Substitutions in an antibody Fv against a Klebsiella tripeptide aminopeptidase

The target is tripeptide aminopeptidase from Klebsiella pneumoniae.

Target sequence: MDKLLERFLQYVSLDTQSKPGVRQVPSTEGQWKLLRLLQAQLEEMGLVKVTLSEKGTVMGTLPANVEGDIPAIGFISHVDTSPDFSGKNVNPQIVENYRGGDIALGIGDEVLSPVMFPVLHQLLGQTLITTDGKTLLGADDKAGIAEIMTALATLQAKNIPHGDIRVAFTPDEEVGKGAKHFDVEAFDAPLGLYRRRRRGSANWSLKTSTPPR

Starting Fv, numbered sequentially along each chain: VH: DVQLQESGPSLVKPSQTLSLTCSVTGDAITSNTWSWIRKFPGNRLEYMGYVNRNGDADYNPSLKSRISITRDTSKNQYYLDLNSVTTEDTATYYCANKALDYWGQGTLVTVSA VL: DIVLTQSPATLSVTPGNSVSLSCRASQSDYAIVHWYQQKSHESPRLLIKYDFLVHSGIPSRFSGSGSGTDFTLSINSVETEDFGMYFCQQHHNRQYTFGGGTKLEIK

Here is the predicted structure of the unmutated complex.
Amino acid sequence: MDKLLERFLQYVSLDTQSKPGVRQVPSTEGQWKLLRLLQAQLEEMGLVKVTLSEKGTVMGTLPANVEGDIPAIGFISHVDTSPDFSGKNVNPQIVENYRGGDIALGIGDEVLSPVMFPVLHQLLGQTLITTDGKTLLGADDKAGIAEIMTALATLQAKNIPHGDIRVAFTPDEEVGKGAKHFDVEAFDAPLGLYRRRRRGSANWSLKTSTPPR
Amino acid sequence: DVQLQESGPSLVKPSQTLSLTCSVTGDAITSNTWSWIRKFPGNRLEYMGYVNRNGDADYNPSLKSRISITRDTSKNQYYLDLNSVTTEDTATYYCANKALDYWGQGTLVTVSA
Amino acid sequence: DIVLTQSPATLSVTPGNSVSLSCRASQSDYAIVHWYQQKSHESPRLLIKYDFLVHSGIPSRFSGSGSGTDFTLSINSVETEDFGMYFCQQHHNRQYTFGGGTKLEIK
Repeated sequence: MDKLLERFLQYVSLDTQSKPGVRQVPSTEGQWKLLRLLQAQLEEMGLVKVTLSEKGTVMGTLPANVEGDIPAIGFISHVDTSPDFSGKNVNPQIVENYRGGDIALGIGDEVLSPVMFPVLHQLLGQTLITTDGKTLLGADDKAGIAEIMTALATLQAKNIPHGDIRVAFTPDEEVGKGAKHFDVEAFDAPLGLYRRRRRGSANWSLKTSTPPR
Repeated sequence: DVQLQESGPSLVKPSQTLSLTCSVTGDAITSNTWSWIRKFPGNRLEYMGYVNRNGDADYNPSLKSRISITRDTSKNQYYLDLNSVTTEDTATYYCANKALDYWGQGTLVTVSA
Repeated sequence: DIVLTQSPATLSVTPGNSVSLSCRASQSDYAIVHWYQQKSHESPRLLIKYDFLVHSGIPSRFSGSGSGTDFTLSINSVETEDFGMYFCQQHHNRQYTFGGGTKLEIK
């Protein structure tokens, strides 16, 4: 199984739904479980300075593997899913080699149609992961988490030259608290912050910018 | 596949230094964090510490004053040194990666006069 | 620090029956627990990661669950090769802590 897909399925299996109107951050226990899982995985991958803050932010650094004063690059994703739909008992559906046309969602009559969602025309020949139509898959941003973690593993396995790479995973983005408690100074990524990739795309974008608020 | 193999003495006298080697194949020593674990008579497991990708080590606080974990990237090996051993350090010693999904076969080290 | 207490210390079972092994943390710390099997004269073998994820190559009769301070390893329809020691383990302050173990033996 593709390691990217394997990680994605692992992360969506945890219910990390955020909850509006709660003062506590993270707003739900499920977010803590995914944050601790990510903390452990970063440590297992050999990242250094791995922390989980009292406000539920995981941070870690993949140390440079080249000499020189190369500026660090940062990647950020959030762990929570929208409070609007259940994140329990997610039943993902895998559509290999998408040929176009409607995609049936589970046993109902619900479909994803290219007529309603023209972006599907850009996904021909790709493997797609959908919900069963009854639960929120949480691709935003558990796909981003899986992509970051897979990129870290790939850089190490292929010994690709890089400077310091900072990663962060944050809670409660879907309820407007994603950047509220983020410690920009502790993150220490002067060249930029990963912006979330486009929906349905595996491409990565890097910018020289400060983290969003 | 990653394979780990412990080597070193099976008998060490009290007050001496216990020194073990773990040889790693199937992965570069610099690509992971590597651990030492021991199992005492009576089936108690103790995590001893690790050496990370930068060559930095972190240790179980109960051992911090007498343990050293180091590596040699040219030999693809990492090492355990445990100073001032007593009979209570008699155990089977394992090397493993940080995820603890690859383990060596273990080596029994007996500390006795 | 967190202490992991496994119970029972020994569990006798007739092959074909199902069992549950308990691991209890001394305090709730949003702990994530891993499970290992160790047979006589063998190295520990990872069974379950992150409470519930069955490791590659582990039979589907093994499952894990838990929350708070209480974690369970379940074995449906125990087979003769399943007898041995079982350990739970969790991460605390960048170090690992193991439970005292449960011996699964033939009844």

Every structure and binding outcome here is a prediction from a modeled interface, not a measurement.

We begin with VH R53→T/VL Y50→L/VL L53→N. VH R53, in CDR-H2, lies against target G46 and hydrogen-bonds to Q156. In CDR-L2, VL Y50 rests on target L37 and Q41 and hydrogen-bonds to E44, while VL L53 meets Q10. When we examine predicted binding, the result is a large loss relative to the starting design, which remains the running best. The variant has no reliable placement on the target. Leucine lacks the tyrosine's hydroxyl and threonine the arginine's reach, but we cannot separate their effects.

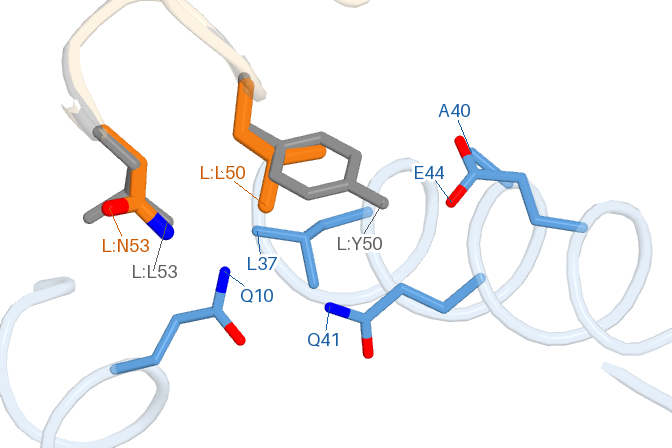
VL Y50→L/L53→N laid onto the earlier pose near target Q10, L37, Q41 and E44, with old side chains gray, new ones orange and target residues blue. Only one of the repeated predictions is pictured each time, with dashes for its possible hydrogen bonds; a bond that most other predictions lack is treated as absent in the text.

Next is VL Y50→R/Y96→F, replacing the same tyrosine and one in CDR-L3 that only grazes target E44. Swapping these in is predicted to leave the Fv a much weaker binder, and again no dependable pose emerges. Arginine could pair with E44, but it may be a poor substitute for a flat ring lying on L37 and Q41.

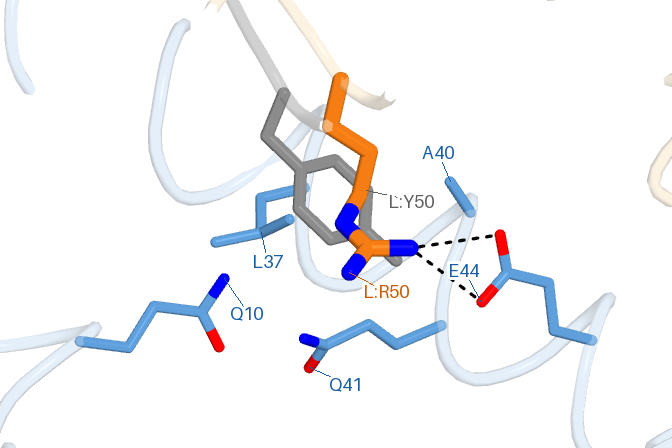
VL Y50→R with target L37, Q41 and E44.

Now take VH N54→D/VL R94→H. The asparagine, in CDR-H2, sits against target P63, and the arginine, in CDR-L3, just brushes E43. The computed binding call is a gain, and this becomes the running best. VH D54 settles against target V48 and forms a salt bridge with target K49, while VL H94 contacts and hydrogen-bonds to E43. Either could be responsible: the acid finds a complementary charge, and the compact ring seems to fit beside E43 better than the long arginine.

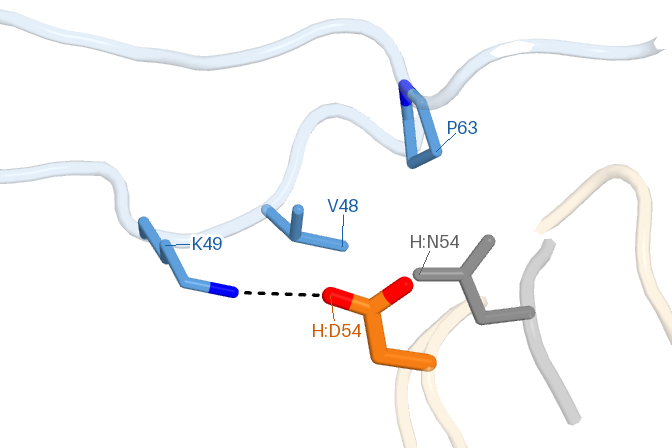
VH N54→D with target V48, K49 and P63.

In VH R53→Q/VL D29→E/VL A31→V, the arginine starts out touching target G46 and P63 and bonding to Q156. In CDR-L1, VL D29 has a salt bridge to target R36, and VL A31 a backbone hydrogen bond to K33. These substitutions render the Fv less potent in predicted binding. VL V31 keeps the backbone bond, but VH Q53 trades Q156 for the backbone of G46, and VL E29 hardly reaches R36. Keeping a charge evidently need not keep its salt bridge, and side-chain length may matter here.

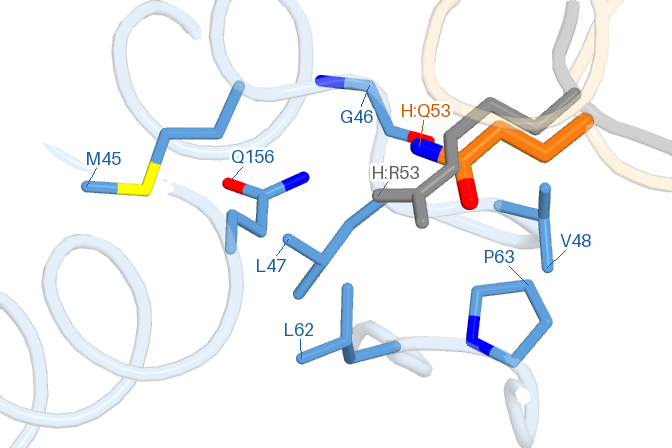
VH R53→Q with target G46, P63 and Q156.

The next variant is VH T33→I/VH A99→G/VL Y50→A. The threonine, in CDR-H1, is at the fringe of target E43 and G46, the CDR-H3 alanine rests on E44, and the tyrosine spans L37, Q41 and E44. Looking at modeled binding, we find a large loss relative to the running best. The pose is too uncertain to read. Both VH G99 and VL A50 take away material next to E44, which plausibly leaves that part of the helix uncovered.

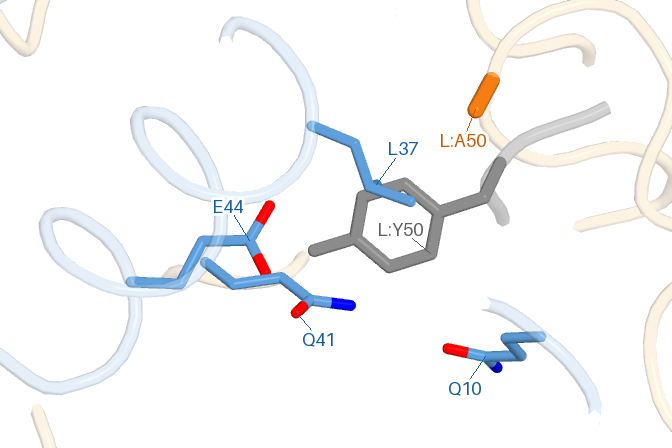
VL Y50→A with target L37, Q41 and E44.

VH T33→K/VL Y50→D puts charges at two of those sites, the threonine near target E43 and G46 and the tyrosine bonded to E44. The swap is expected to leave a far weaker binder, with no trustworthy pose. Aspartate would lose the ring and face another acid in E44, a likely penalty, though the lysine may contribute.

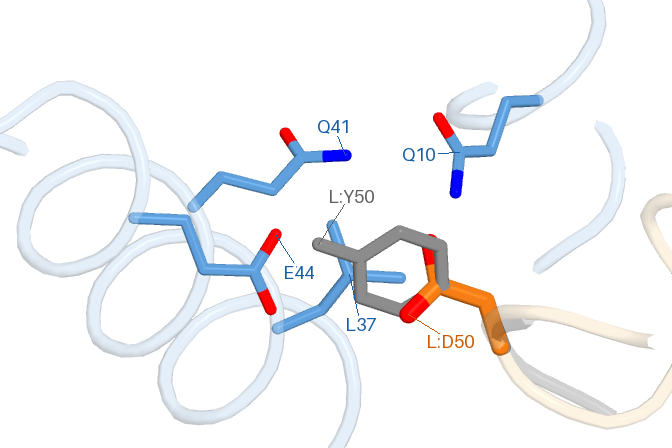
VL Y50→D laid onto the earlier pose near target L37, Q41 and E44.

We turn to VL Y30→H/D51→Q. The CDR-L1 tyrosine lies on target E29, W32 and K33 and hydrogen-bonds to E29, and the CDR-L2 aspartate forms a salt bridge with K33. The predicted call is a large loss. Neither new residue holds a stable contact, and their neighbors VL D29, A31 and I32 lose contacts with R36 or K33. Changing two partners of K33 at once may release this end of the interface, but we cannot blame either alone.

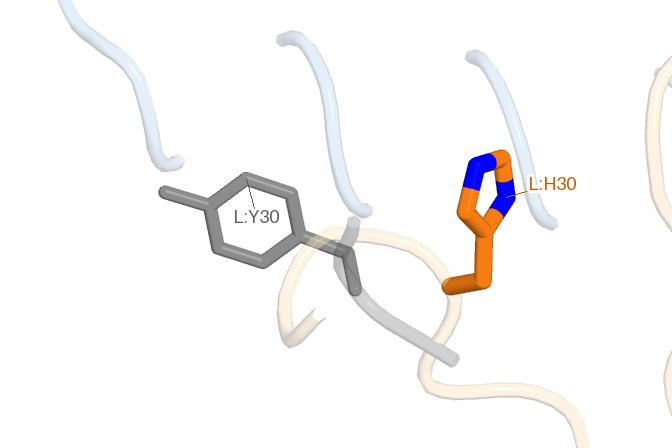
VL Y30→H, with the old binder laid onto the new pose and no target residue near enough to draw.

Consider VL A31→E/K49→Y. The alanine bonds to target K33 through its backbone, and the lysine, a framework residue, makes a salt bridge with E44. This pair renders the Fv much less potent at binding in the model, and no convincing complex forms. Tyrosine cannot replace the positive charge beside E44, and glutamate may be too bulky for the alanine's place.

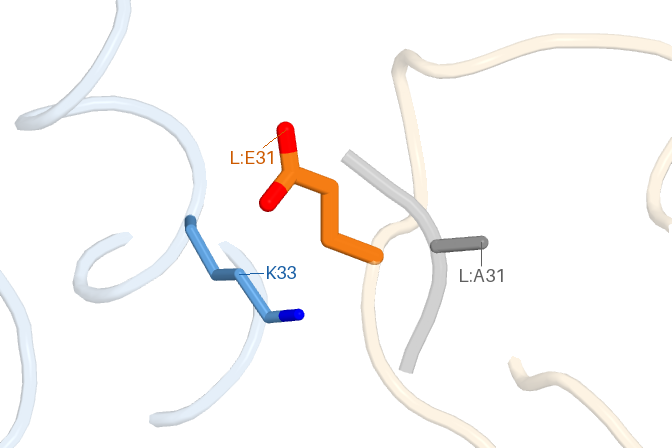
VL A31→E laid onto the earlier pose beside target K33.

With VL I32→L/L53→F, both sites stay hydrophobic. The CDR-L1 isoleucine touches target K33 and L37, and the leucine touches Q10. Here the result for predicted binding is a gain over the running best, so both substitutions carry forward. VL L32 stays on K33 and VL F53 on Q10. VL H91 gains hydrogen bonds to target R36, although VL A31 and D51 lose their bonds to K33. The new shapes may reseat VL slightly, but the contacts do not clearly explain the gain.

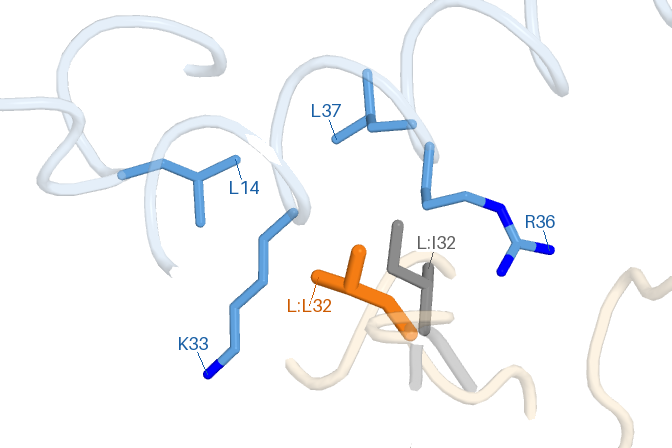
VL I32→L with target K33, R36 and L37.

Then comes VH K98→Y/VL H92→L. The CDR-H3 lysine lies along target E43 and E44, with a salt bridge to E43, while the CDR-L3 histidine only skims R36. Swapping these in leaves a weaker predicted binder. VH Y98 keeps the packing but offers E43 only a hydrogen bond. VL L92 moves against R36, which loses its salt bridge to VL D29 and its backbone bond with VL H91. The added packing apparently does not repay the lost polar contacts.

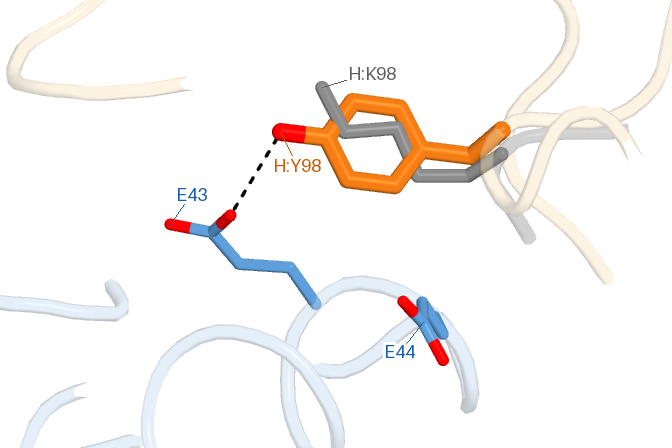
VH K98→Y with target E43 and E44.

In VH N32→H/VH T33→S/VL H94→K, the two CDR-H1 residues only lightly touch the target stretch from E43 to G46, whereas VL H94 is hydrogen-bonded to E43. The modeled binding call is a large loss. VH S33 stays peripheral, VH H32 and VL K94 find no lasting partner, and VH K98 loses its salt bridge. Like the original arginine, lysine at VL 94 engages E43 poorly, suggesting that fit matters more there than positive charge.

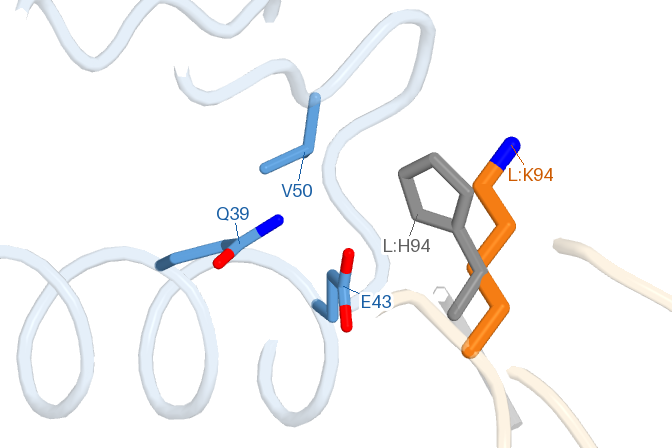
VL H94→K with target Q39, E43 and V50.

VH S31→F/VL F53→M replaces a CDR-H1 serine at the edge of target M45 and Q156, and the phenylalanine on Q10. It renders the Fv less potent in computed binding. VH F31 makes only glancing contact, and VL M53 still meets Q10. Elsewhere, hydrogen bonds from VH R53 to G46 and from VL H91 to R36 disappear. The new ring buries little, and flexible methionine may support VL less well than phenylalanine.

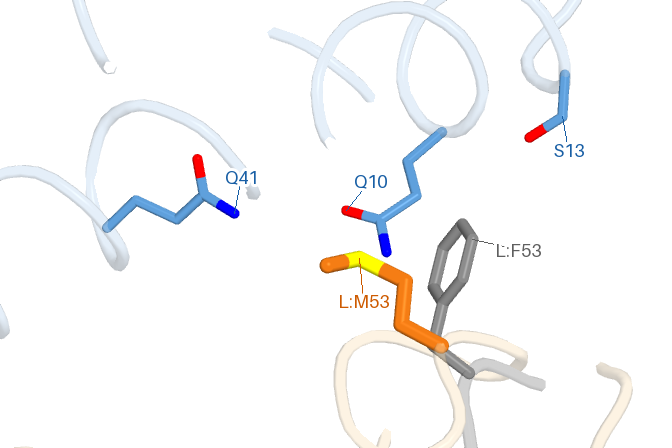
VL F53→M with target Q10, S13 and Q41.

Now we have VH N32→R/VH T33→P/VL Y30→H. The VH pair again starts with only faint contacts around target E43 to G46, and the tyrosine lies on E29, W32 and K33. Examining predicted binding gives a gain, and all three enter the running best. VH P33 nestles against E44 and G46, while VH R32 hardly touches E44. VL H30 hydrogen-bonds to E29 and contacts W32, and VL A31 regains its bond to K33. Proline may help by shaping its loop to the helix end. Histidine is clearly tolerated at VL 30 here, so the earlier loss may reflect VL D51→Q or the different background.

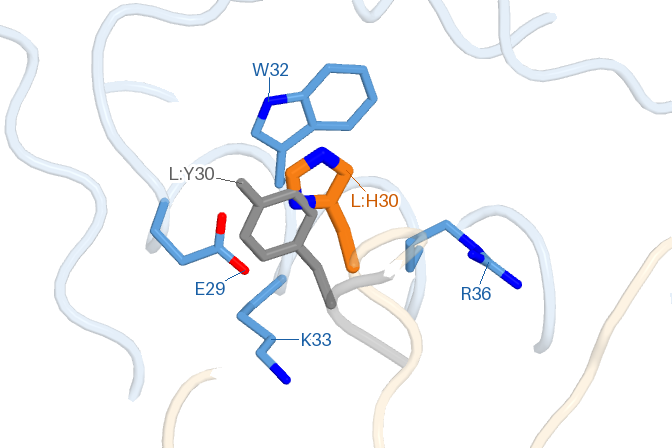
VL Y30→H with target E29, W32, K33 and R36.

The variant VH A99→T/VL F53→E/VL Y96→T alters the alanine on target E44, the phenylalanine now on Q10 and S13, and the tyrosine just within reach of E44. These swaps are predicted to leave a much weaker binder, without a credible pose. Threonine may crowd the alanine's place, glutamate removes a packing ring, and VL Y96 may help support the loops.

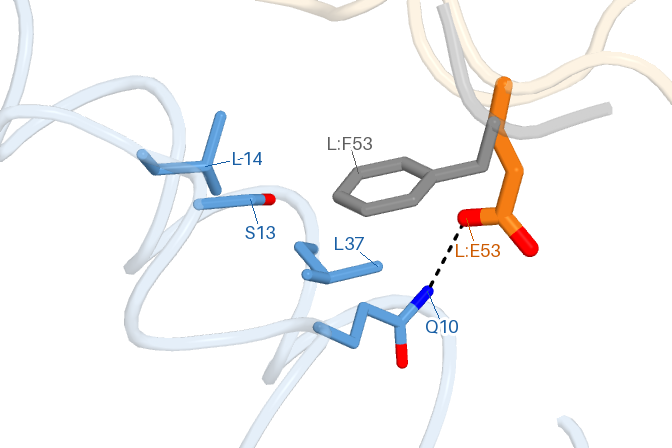
VL F53→E with target Q10, S13, L14 and L37.

In VL H30→L/F52→W, the histidine starts against target W32 and bonded to E29, and the CDR-L2 phenylalanine covers S13 and L14. The predicted call is a loss. VL W52 reaches the same partners, while VL L30 gives up E29 and lies on W32 and R36, with a backbone bond to R36. The salt bridges of VL D29 and VH K98 also go. Leucine has no polar side-chain group to offer E29, which may account for part of this.

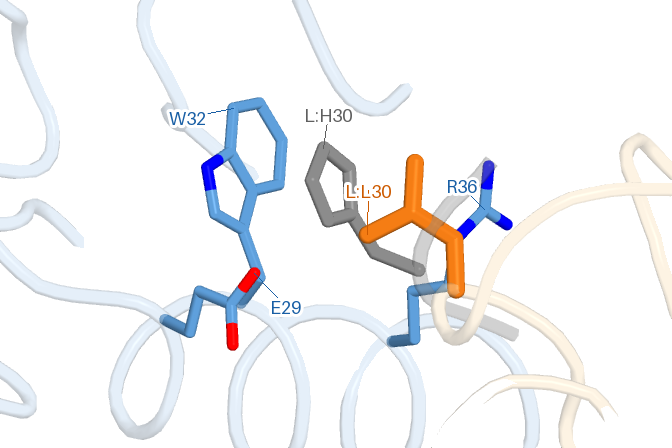
VL H30→L with target E29, W32 and R36.

Take VL A31→I/L32→M/Y50→R. The alanine has its backbone bond to target K33, the leucine touches K33, R36 and L37, and the tyrosine joins L37, Q41 and E44. Together they render the Fv far less potent in modeled binding. VL R50 does form a salt bridge with E44 and touches L37, but misses Q41. VL I31 and M32 let go of K33, and VL D29 loses its bonds to R36. One new ion pair seemingly cannot offset a loosened CDR-L1 and a missing ring.

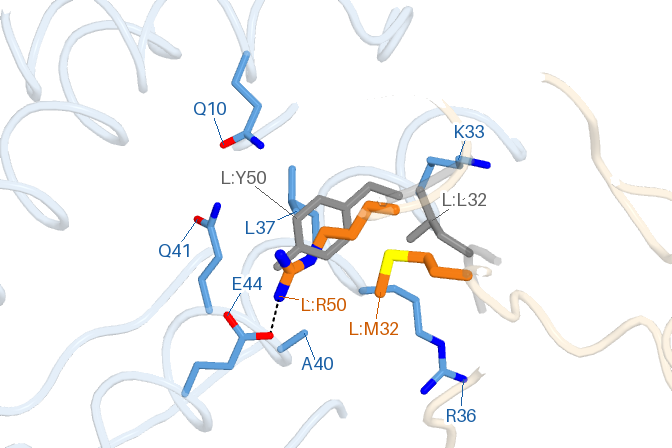
VL Y50→R/L32→M with target K33, R36, L37, Q41 and E44.

In VL F53→M/Y96→N, the phenylalanine starts on target Q10 and S13, and the tyrosine at the margin of E44. For predicted binding, the result is a loss relative to the running best. VL M53 touches Q10 and L37, VL N96 has no consistent contact, and VL Y50 slips off Q41. The salt bridges of VH K98 and VL D29 vanish too. Methionine at VL 53 has now appeared in two losses, hinting that the ring is preferable, though it never changes alone.

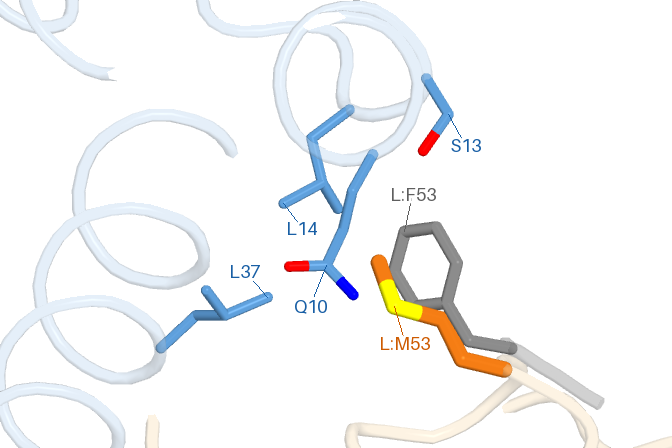
VL F53→M with target Q10, S13, L14 and L37.

The best design overall therefore carries VH N32→R/T33→P/N54→D and VL Y30→H/I32→L/L53→F/R94→H. It is predicted to bind far better than the start, with a confidently modeled interface.

Final Fv: VH: DVQLQESGPSLVKPSQTLSLTCSVTGDAITSRPWSWIRKFPGNRLEYMGYVNRDGDADYNPSLKSRISITRDTSKNQYYLDLNSVTTEDTATYYCANKALDYWGQGTLVTVSA VL: DIVLTQSPATLSVTPGNSVSLSCRASQSDHALVHWYQQKSHESPRLLIKYDFFVHSGIPSRFSGSGSGTDFTLSINSVETEDFGMYFCQQHHNHQYTFGGGTKLEIK

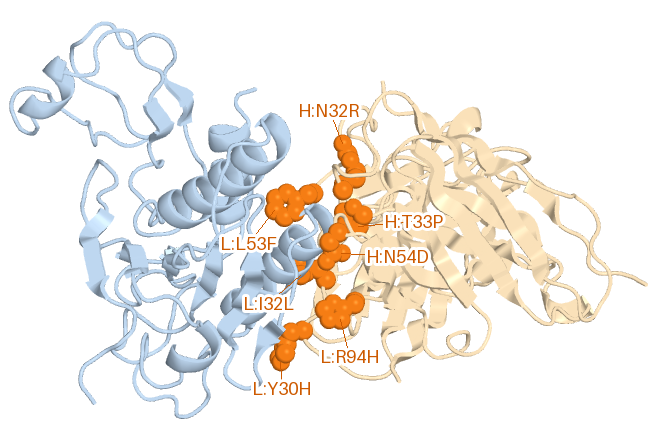
The whole final complex, with the target pale blue, the Fv pale orange and side chains that differ from the start as orange spheres.

So what does this target want? The predictions favor a binder that follows the helix from E29 to E44 and answers its charges. At the acidic end, they favor lysines at VH 98 and VL 49 for E43 and E44, histidines at VL 91 and 94 for E43, and compact alanine and proline at VH 99 and 33. In the middle, they favor tyrosine at VL 50, covering L37 and Q41 while bonding to E44; every variant replacing it fares far worse, although each has other substitutions too.

Toward the other end, they favor aspartates at VL 29 and 51 for R36 and K33, small alanine at VL 31, leucine at VL 32, and a hydrogen-bonding ring at VL 30 for E29 and W32. On the flanks, phenylalanines at VL 52 and 53 cover Q10, S13 and L14, and VH R53 reaches G46 and Q156. VH R32 and D54 come along in favorable variants but are not among the final model's main contacts.

The predictions argue against removing the ring at VL 50, 53 or 96, neutralizing the salt-bridging residues, enlarging VL 31, or trusting a long charged side chain simply because an opposite charge is nearby. Since every variant combines substitutions, these are patterns across variants rather than isolated effects.